# Substitutions in a nanobody designed against a peptidyl-prolyl cis-trans isomerase

The target was a eukaryotic peptidyl-prolyl cis-trans isomerase: MSEVRASHLLVKHQGSRRPASWRDPEGAVITKRSKAAALDELEAYREQIESGAVTFADLAAKVSDCSSAKHGGDLGFFGPGKMQKAFEDGAFALQVGEMSGVIDSDSGVHIILRTA

The starting nanobody, numbered sequentially rather than by an antibody scheme, was: QVQLVESGGALVQPGGSLRLSCAASGRSISPYSMRWYRQAPGKEREWVAYISPRFGNTLYEDSVKGRFTISRDDARNTVYLQMNSLKPEDTAVYYCAAVRFTVTEKTAYWGQGTQVTVSS

Co-folded model of the target and the binder:
């Protein structure tokens, strides 16, 4: 298998490689958010999606710190070597339709949904 | 109701290792994320490590990454923290926590703590 399609929801924190985002362009919130607080936010988001209270795409569009938020977190298709290793390993381990647990990367903390 | 009891805290030399245990009772830990926190004297409690329910995904605070390993044994209702390459900065009371989110609330249970001291 050479490619997967996945979406993600990213929560950045003070230790993220680039501690700013489209939601927080000067990093006023992100530079004060601990990794532990980002973890708590992400776990709460995961439960909202798991329970059916919101869809992954709708929530990612509102709260994800990645620019992919404008497309519901969709990253399109990607193959091995294109993403950070922790993210790649997390995405490739999923079956289509499966959502990951919390994934730690240099960008922040993520949940991943494999869509294809 | 989950009751948590930590053990394994000790005095060790810099560079040494310790294994902390967190024994749970009352209910199964299987639906809970399990975490370790620590609190040094005069400082706020800080998160150290996390392990998810079901999937077993782990996360670590940056200063312990590569040195500490969290694990869980749901059959024994126990969580562990293997601490290697210990530094004086790791000196703290270590707390185990069981955390579960619902749509409307966060539920957390805490242990009483175990003292780790890293000193020559």
């Amino acid at each position: 298998m050479s490619e997967v399609r996945a979406s993600h929801l990213l929560v950045k924190h003070q230790g993220s490689r680039r501690p700013a985002s489209w939601r927080d362009p000067e990093g006023a919130v992100i530079t004060k958010r601990s990794k532990a607080a980002a973890l708590d936010e992400l776990e709460a988001y995961r439960e909202q999606i798991e329970s059916g209270a919101v869809t992954f795409a709708d929530l990612a569009a509102k709260v994800s710190d990645c620019s992919s938020a404008k497309h519901g977190g969709d990253l399109g298709f990607f193959g091995p070597g294109k993403m950070q290793k922790a993210f790649e390993d997390g995405a490739f381990a999923l079956q289509v339709g499966e959502m990951s647990g919390v994934i730690d990367s240099d960008s922040g903390v993520h949940i991943i949904l494999r869509t294809a | 109701q989950v009751q948590l009891v930590e053990s394994g805290g000790a005095l060790v030399q810099p560079g040494g290792s310790l294994r902390l245990s967190c024994a749970a009772s009352g209910r199964s830990i299987s639906p809970y994320s399990m975490r370790w926190y620590r609190q040094a004297p005069g400082k706020e409690r800080e998160w150290v490590a996390y392990i998810s329910p079901r999937f077993g995904n782990t996360l670590y605070e940056d200063s312990v990454k590569g040195r500490f390993t969290i694990s869980r044994d749901d059959a024994r209702n126990t969580v562990y923290l293997q601490m290697n390459s210990l530094k004086p900065e790791d000196t703290a009371v270590y707390y185990c926590a069981a955390v579960r989110f619902t749509v409307t609330e966060k539920t957390a249970y805490w242990g009483q703590g175990t003292q780790v001291t890293v000193s020559s």

All structures and outcomes were computed predictions, not experimental measurements.

## Round 1: Tyr50Met

The modeled complex suggested that Tyr50Met greatly loosened binding relative to the starting design. In the binder's CDR2, Tyr50 had rested against target Leu39, Glu43 and Val102 and hydrogen-bonded to Glu43. With methionine, the binder could not be placed reliably, perhaps because both ring and hydroxyl were missing.

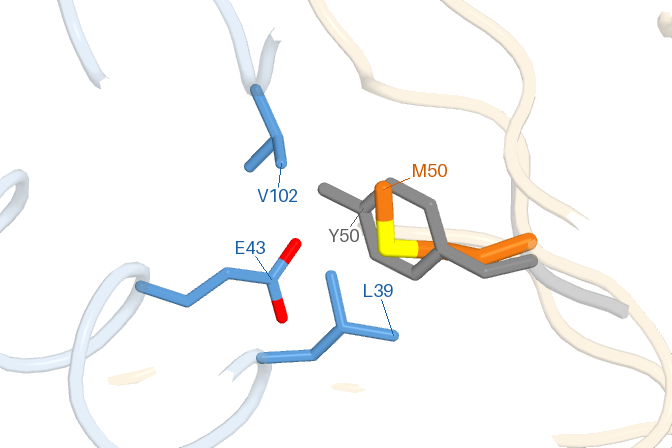
Tyr50Met near target Leu39, Glu43 and Val102, with the old side chain gray, the new one orange and target residues blue. Each close-up shows one of several predicted models, with close polar atoms joined by dashes; a bond that most other predictions lack is treated as absent in the text.

## Round 2: Ser52Asp, Asn57Ser and Val103Pro

Introduced together, Ser52Asp, Asn57Ser and Val103Pro improved predicted affinity, and the variant became the current lead. In CDR2, Asp52 brought a negative charge near target Arg46, where serine had made no steady contact, while Ser57 only grazed target Gly101, against which asparagine had packed. CDR3 position 103 stayed peripheral. No single substitution could be credited.

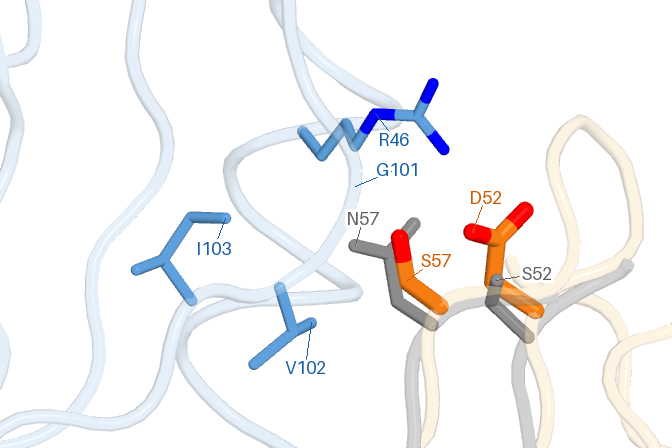
Asn57Ser and Ser52Asp near target Arg46, Gly101 and Val102.

## Round 3: Tyr50Arg, Leu59Val and Phe101Gln

Tyr50Arg, Leu59Val and Phe101Gln marked a large predicted regression from the current lead. Binder Tyr50 and Leu59 had covered target Leu39 and Val102, and Phe101 in CDR3 had lain along the target helix from Asp40 to Glu47. No dependable complex emerged, plausibly because so much hydrophobic packing was disturbed at once.

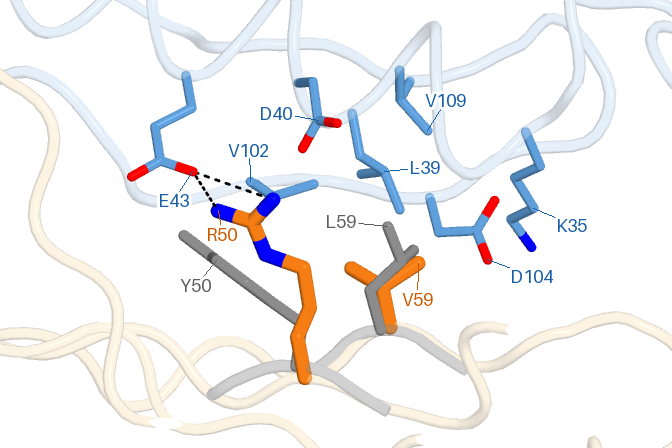
Leu59Val and Tyr50Arg near target Leu39, Glu43 and Val102.

## Round 4: Ser57Leu

Predicted binding after Ser57Leu was much weaker. Serine had brushed target Gly101 and Val102, and leucine sat just as loosely by Val102 and Ile103. In the binder framework, Tyr60 lost its backbone hydrogen bond to target Lys35, and Lys65 its salt bridge to target Asp104, suggesting that leucine shifted the binder without compensating packing.

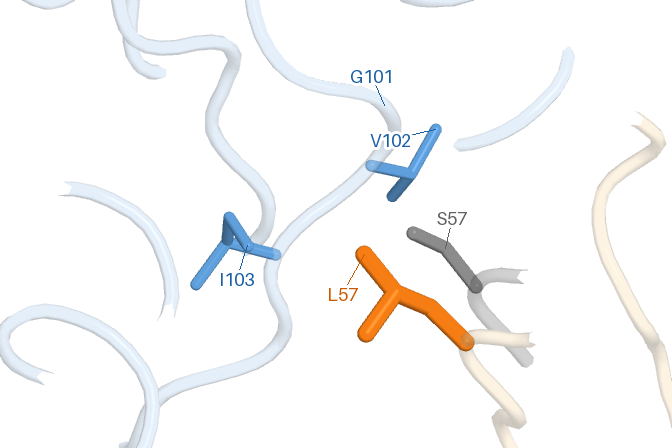
Ser57Leu beside target Gly101, Val102 and Ile103.

## Round 5: Arg35Lys, Arg54Tyr and Leu59Trp

As a result of Arg35Lys, Arg54Tyr and Leu59Trp, computed affinity decreased sharply. Binder Arg35, in CDR1, had formed salt bridges with target Asp40 and Glu43, and binder Arg54 with target Glu50. Altered charge pairing, or crowding by tryptophan near target Leu39 and Val102, could have been responsible, but the variant's placement was too uncertain to tell.

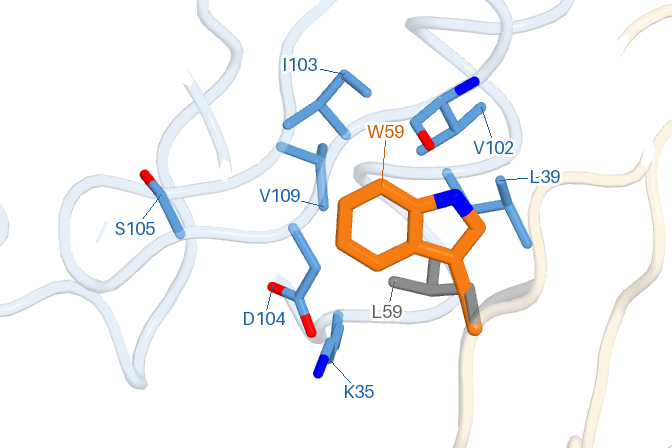
Leu59Trp, laid onto the earlier design's pose, near target Lys35, Leu39 and Val102.

## Round 6: Ser57Phe and Leu59Asn

Modeling suggested that Ser57Phe with Leu59Asn greatly loosened binding. Binder Ser57 had made only glancing contacts, whereas Leu59 had nestled among target Lys35, Leu39, Val102, Asp104 and Val109. Polar asparagine probably suited this partly hydrophobic patch poorly, although no convincing binding mode was found and phenylalanine could have contributed.

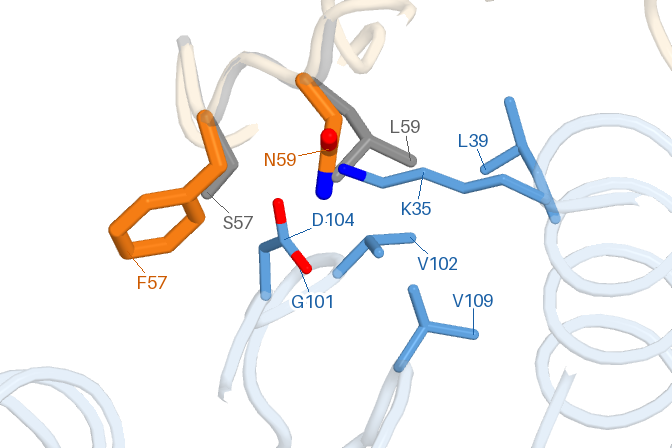
Leu59Asn and Ser57Phe, laid onto the earlier design's pose, near target Leu39, Gly101 and Val102.

## Round 7: Ser33Asn

Introduced into the binder's CDR1, Ser33Asn left predicted affinity essentially conserved. Serine and asparagine both hydrogen-bonded to target Glu43, so either small donor appeared adequate. The current lead kept serine.

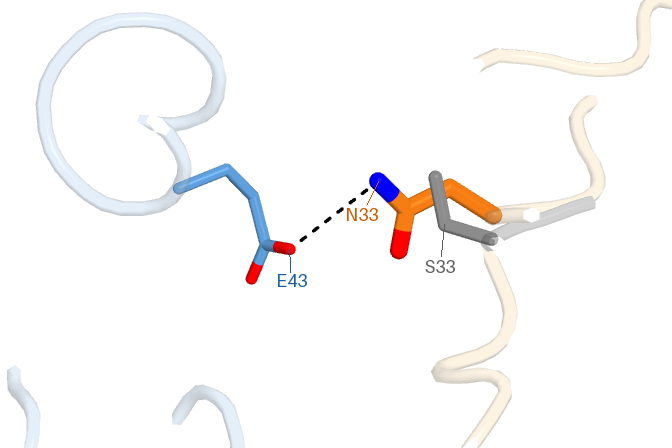
Ser33Asn beside target Glu43.

## Round 8: Pro53Asn and Phe55Lys

Pro53Asn with Phe55Lys represented a predicted improvement on the current lead, and both were carried forward. Where phenylalanine had scarcely reached target Glu98, lysine packed against it and formed a salt bridge. Binder Asn53 lightly touched target Arg46, whereas proline had lacked a steady contact, and neighboring Arg54 gained packing against target Arg46 and Glu50. The new charge pair was a plausible cause, though not isolated here.

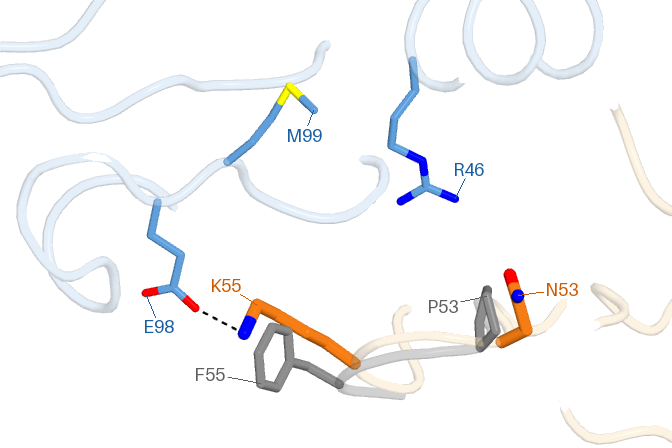
Phe55Lys and Pro53Asn near target Arg46, Glu98 and Met99.

## Round 9: Ser33Asn and Tyr50Arg

Binding after Ser33Asn and Tyr50Arg was predicted to be much weaker. Binder Asn33 kept the hydrogen bond to target Glu43 and had been neutral alone, which implicated arginine. Arg50 still met target Leu39 and Val102 and even formed a salt bridge with Glu43, but other CDR2 contacts disappeared, including the bridge from Asp52 to target Arg46. A complementary charge apparently could not replace the ring.

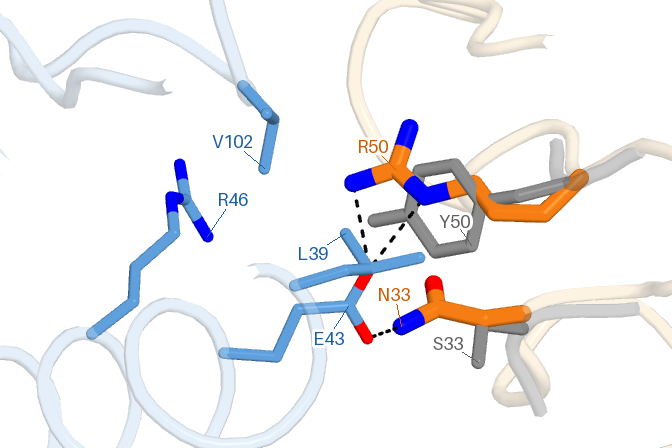
Tyr50Arg and Ser33Asn near target Leu39, Glu43 and Val102.

## Round 10: Asn53Pro and Lys55Tyr

As a result of Asn53Pro and Lys55Tyr, predicted affinity decreased. Binder position 53 remained marginal. Tyr55 lay against target Ser100 and Gly101 and hydrogen-bonded to the Met99 backbone. These gains seemingly did not offset the salt bridges lost between binder Lys55 and target Glu98 and between binder Arg54 and target Glu47.

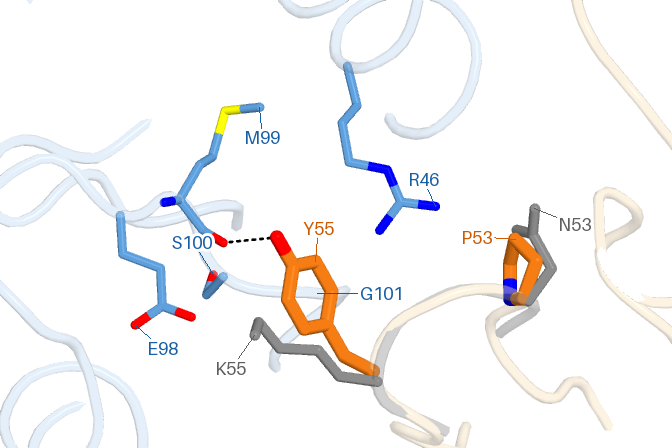
Lys55Tyr and Asn53Pro near target Arg46, Glu98, Met99 and Ser100.

## Round 11: Ser57Tyr

The modeled complex suggested that Ser57Tyr tightened binding, and this variant became the current lead. Serine had contacted target Gly101 and hydrogen-bonded to the Val102 backbone, while tyrosine spread across Ser100, Gly101 and Ile103. A flat ring probably suited the backbone surface left accessible by glycine, outweighing the lost hydrogen bond and some lost packing by binder Arg54 and Lys55.

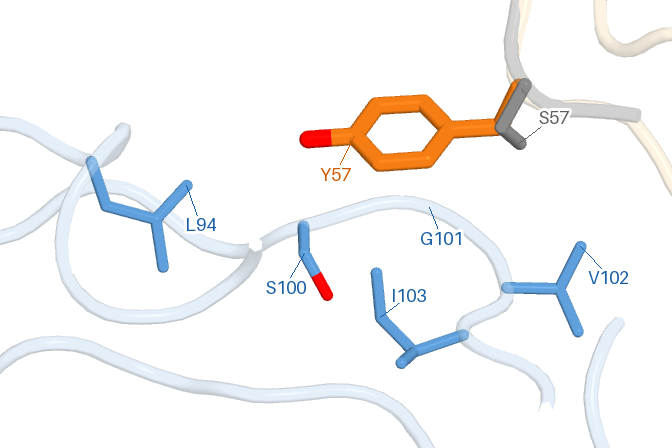
Ser57Tyr beside target Ser100, Gly101 and Ile103.

## Round 12: Asp52Asn, Arg54Lys and Tyr57Ser

Asp52Asn, Arg54Lys and Tyr57Ser amounted to a large computed regression. Binder position 52 traded its salt bridge to target Arg46 for a hydrogen bond to target Glu43, while Lys54 preserved the pairing with target Glu50. Ser57 recovered its backbone hydrogen bond but left target Ser100 and Ile103 uncovered. Losing either the charge or the ring may have mattered.

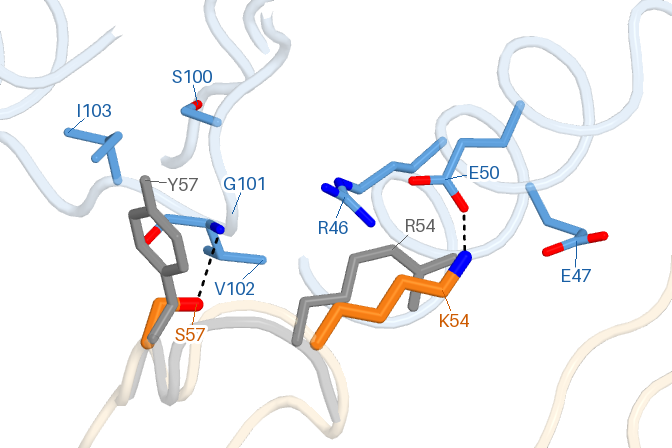
Tyr57Ser and Arg54Lys near target Glu50, Gly101 and Ile103.

## Round 13: Thr58Ser and Leu59Ile

Modeled binding after Thr58Ser and Leu59Ile was weaker. Binder position 58 lost only a faint contact with target Val102. Isoleucine at 59 retained target Val102 and Asp104 but no longer reached Lys35, Leu39 or Val109, suggesting that side-chain shape mattered as well as hydrophobicity.

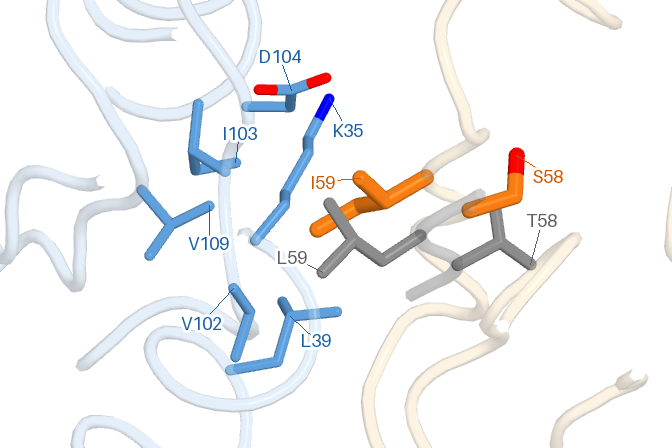
Leu59Ile and Thr58Ser near target Leu39, Val102 and Val109.

## Round 14: Asp52Ser, Tyr57Ser and Thr104Ser

Following Asp52Ser, Tyr57Ser and Thr104Ser, predicted affinity fell steeply. Binder position 104, in CDR3, had no stable contact before or after, so the CDR2 changes were likelier causes. Ser52 gave up the salt bridge to target Arg46, and Ser57 offered only a hydrogen bond to the target's Val102 backbone in place of the ring's packing.

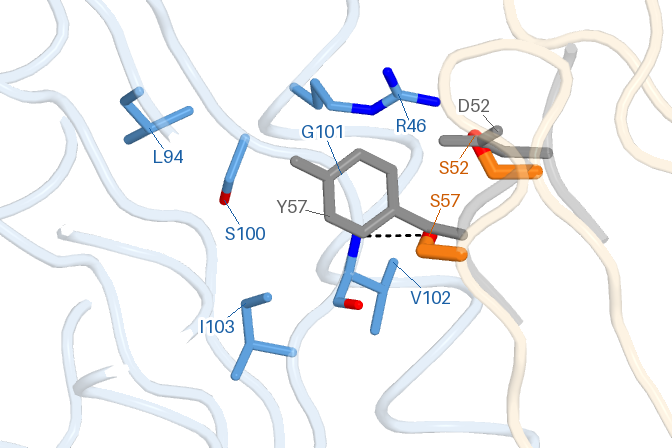
Tyr57Ser and Asp52Ser near target Arg46, Gly101 and Val102.

## Round 15: Lys55Ser

The model indicated that Lys55Ser greatly loosened binding. Serine merely skimmed target Gly101, and the salt bridge to target Glu98 vanished. Binder Tyr57 also lost its packing against target Ser100 and Gly101, and binder Leu59 against target Val109. This single substitution implied that lysine's charge pair helped seat the surrounding loop.

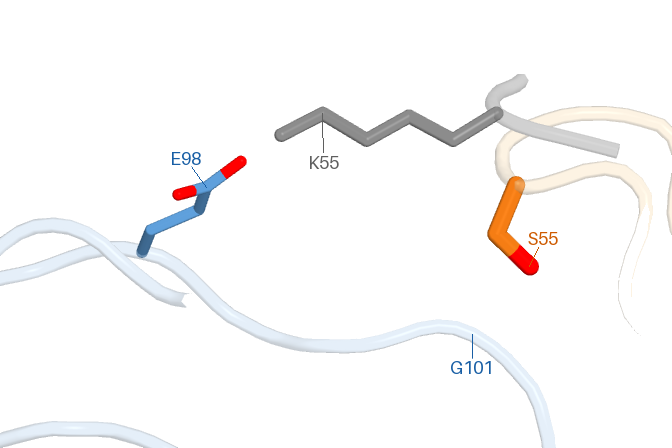
Lys55Ser near target Glu98 and Gly101.

## Round 16: Arg54Lys, Tyr57Gln and Phe101Asn

Introduced into the binder, Arg54Lys, Tyr57Gln and Phe101Asn compromised predicted affinity. Lys54 kept the bridge to target Glu50, and Gln57 met target Gly101 and Val102 but not Ser100 or Ile103. Asn101 hydrogen-bonded to target Asp40 and Glu43 while losing Glu47. The added polar contacts apparently did not repay the missing rings and the reduced contacts of binder Leu59 and Tyr60.

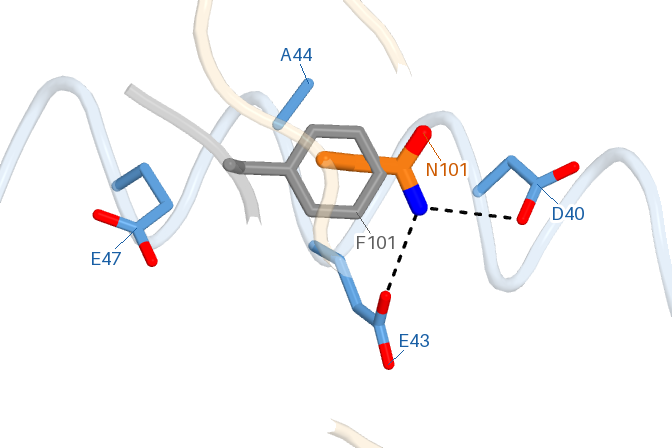
Phe101Asn beside target Asp40, Glu43, Ala44 and Glu47.

## Round 17: Arg54His and Tyr57Thr

Arg54His with Tyr57Thr was a large predicted step back from the current lead. Binder His54 hydrogen-bonded to target Arg46, relieving a like-charge approach but forfeiting the bridge to target Glu50. Thr57 hardly engaged the surface tyrosine had covered. Binder Asp52 and Leu59 lost contacts too, suggesting a wider disturbance of CDR2.

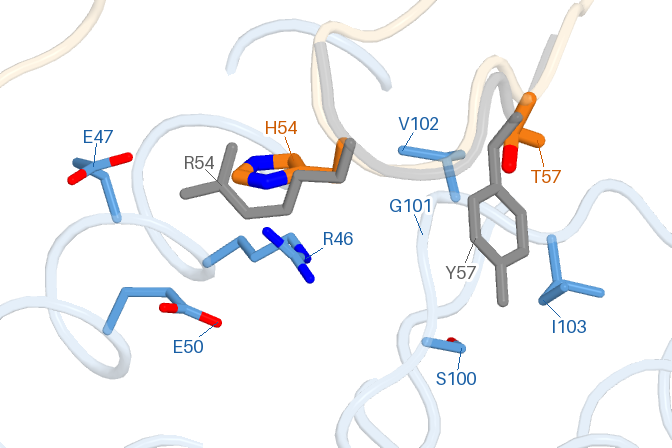
Tyr57Thr and Arg54His near target Arg46, Glu50 and Gly101.

## Round 18: Tyr50Leu and Tyr57Thr

Expected binding after Tyr50Leu and Tyr57Thr was far weaker. Binder Leu50 only just reached target Leu39, Glu43 and Val102 and could not supply tyrosine's hydrogen bond. Thr57 rested on target Val102 instead of Ser100, Gly101 and Ile103. The smaller side chains probably left both surfaces underfilled.

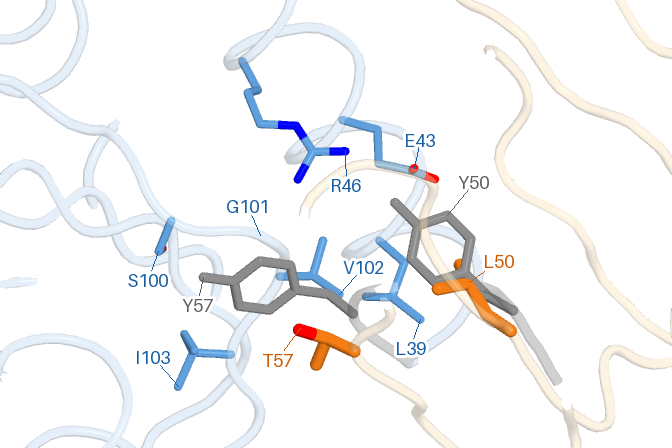
Tyr57Thr and Tyr50Leu near target Leu39, Glu43, Gly101 and Val102.

## Round 19: Arg35His and Tyr50Gln

As a result of Arg35His and Tyr50Gln, computed affinity dropped markedly. Binder Arg35 had paired with target Asp40 and Glu43, and binder Tyr50 had also engaged Glu43. No reliable complex was obtained. Shorter, mostly neutral histidine presumably could not sustain the bridges, nor glutamine the aromatic packing.

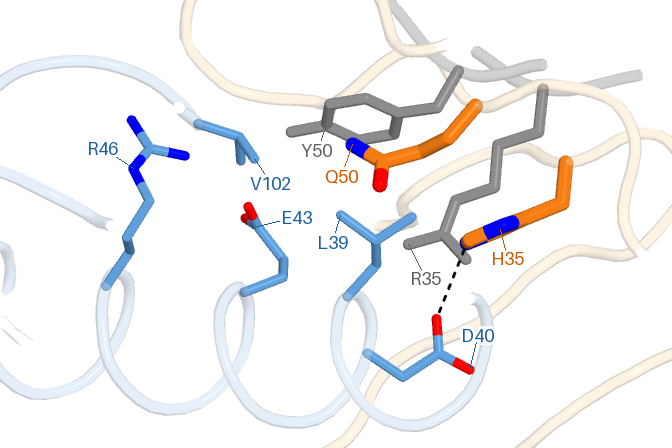
Tyr50Gln and Arg35His near target Leu39, Asp40 and Glu43.

## The substitutions carried forward

The best design arose in round 11 and was predicted to bind far better than the start. It carried Ser52Asp, Pro53Asn, Phe55Lys, Asn57Tyr (by way of serine) and Val103Pro.

Its sequence was: QVQLVESGGALVQPGGSLRLSCAASGRSISPYSMRWYRQAPGKEREWVAYIDNRKGYTLYEDSVKGRFTISRDDARNTVYLQMNSLKPEDTAVYYCAAVRFTPTEKTAYWGQGTQVTVSS

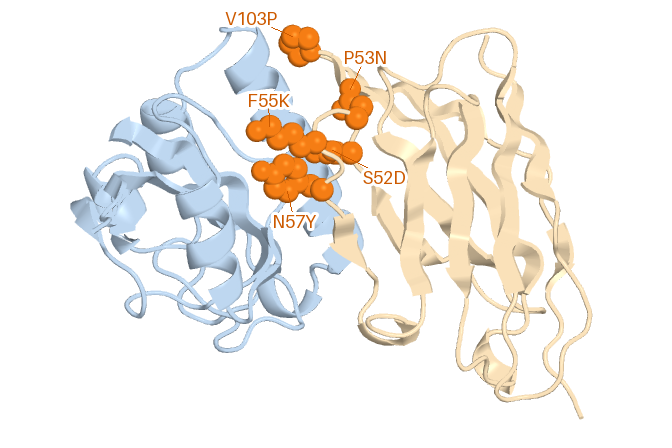
The final complex, with the target pale blue, the binder pale orange and side chains that differ from the start as orange spheres.

The predictions favored a binder that met the target's acidic helix with positive charges and aromatic rings. Binder Arg35 paired with target Asp40 and Glu43, Phe101 lay along that helix, and position 33 accepted serine or asparagine as a hydrogen-bond donor. Tyrosine at 50 and leucine at 59 covered target Leu39 and Val102. Every variant replacing binder Arg35, Tyr50, Leu59 or Phe101 fared worse, although only Tyr50 was changed alone. Binder Trp47, Tyr60, Asp62, Lys65 and Lys106 also made contacts but were never varied.

In CDR2, the clearest predicted preferences were lysine at 55, facing target Glu98, and tyrosine at 57, lying over target Ser100, Gly101 and Ile103. Support for an acid at 52, opposite target Arg46, and a base at 54, opposite target Glu50, came only from combined substitutions. The predictions disfavored exchanging the interface rings for smaller or flexible side chains, reshaping Leu59, or removing the charge at 55, even when the replacement made new polar contacts of its own.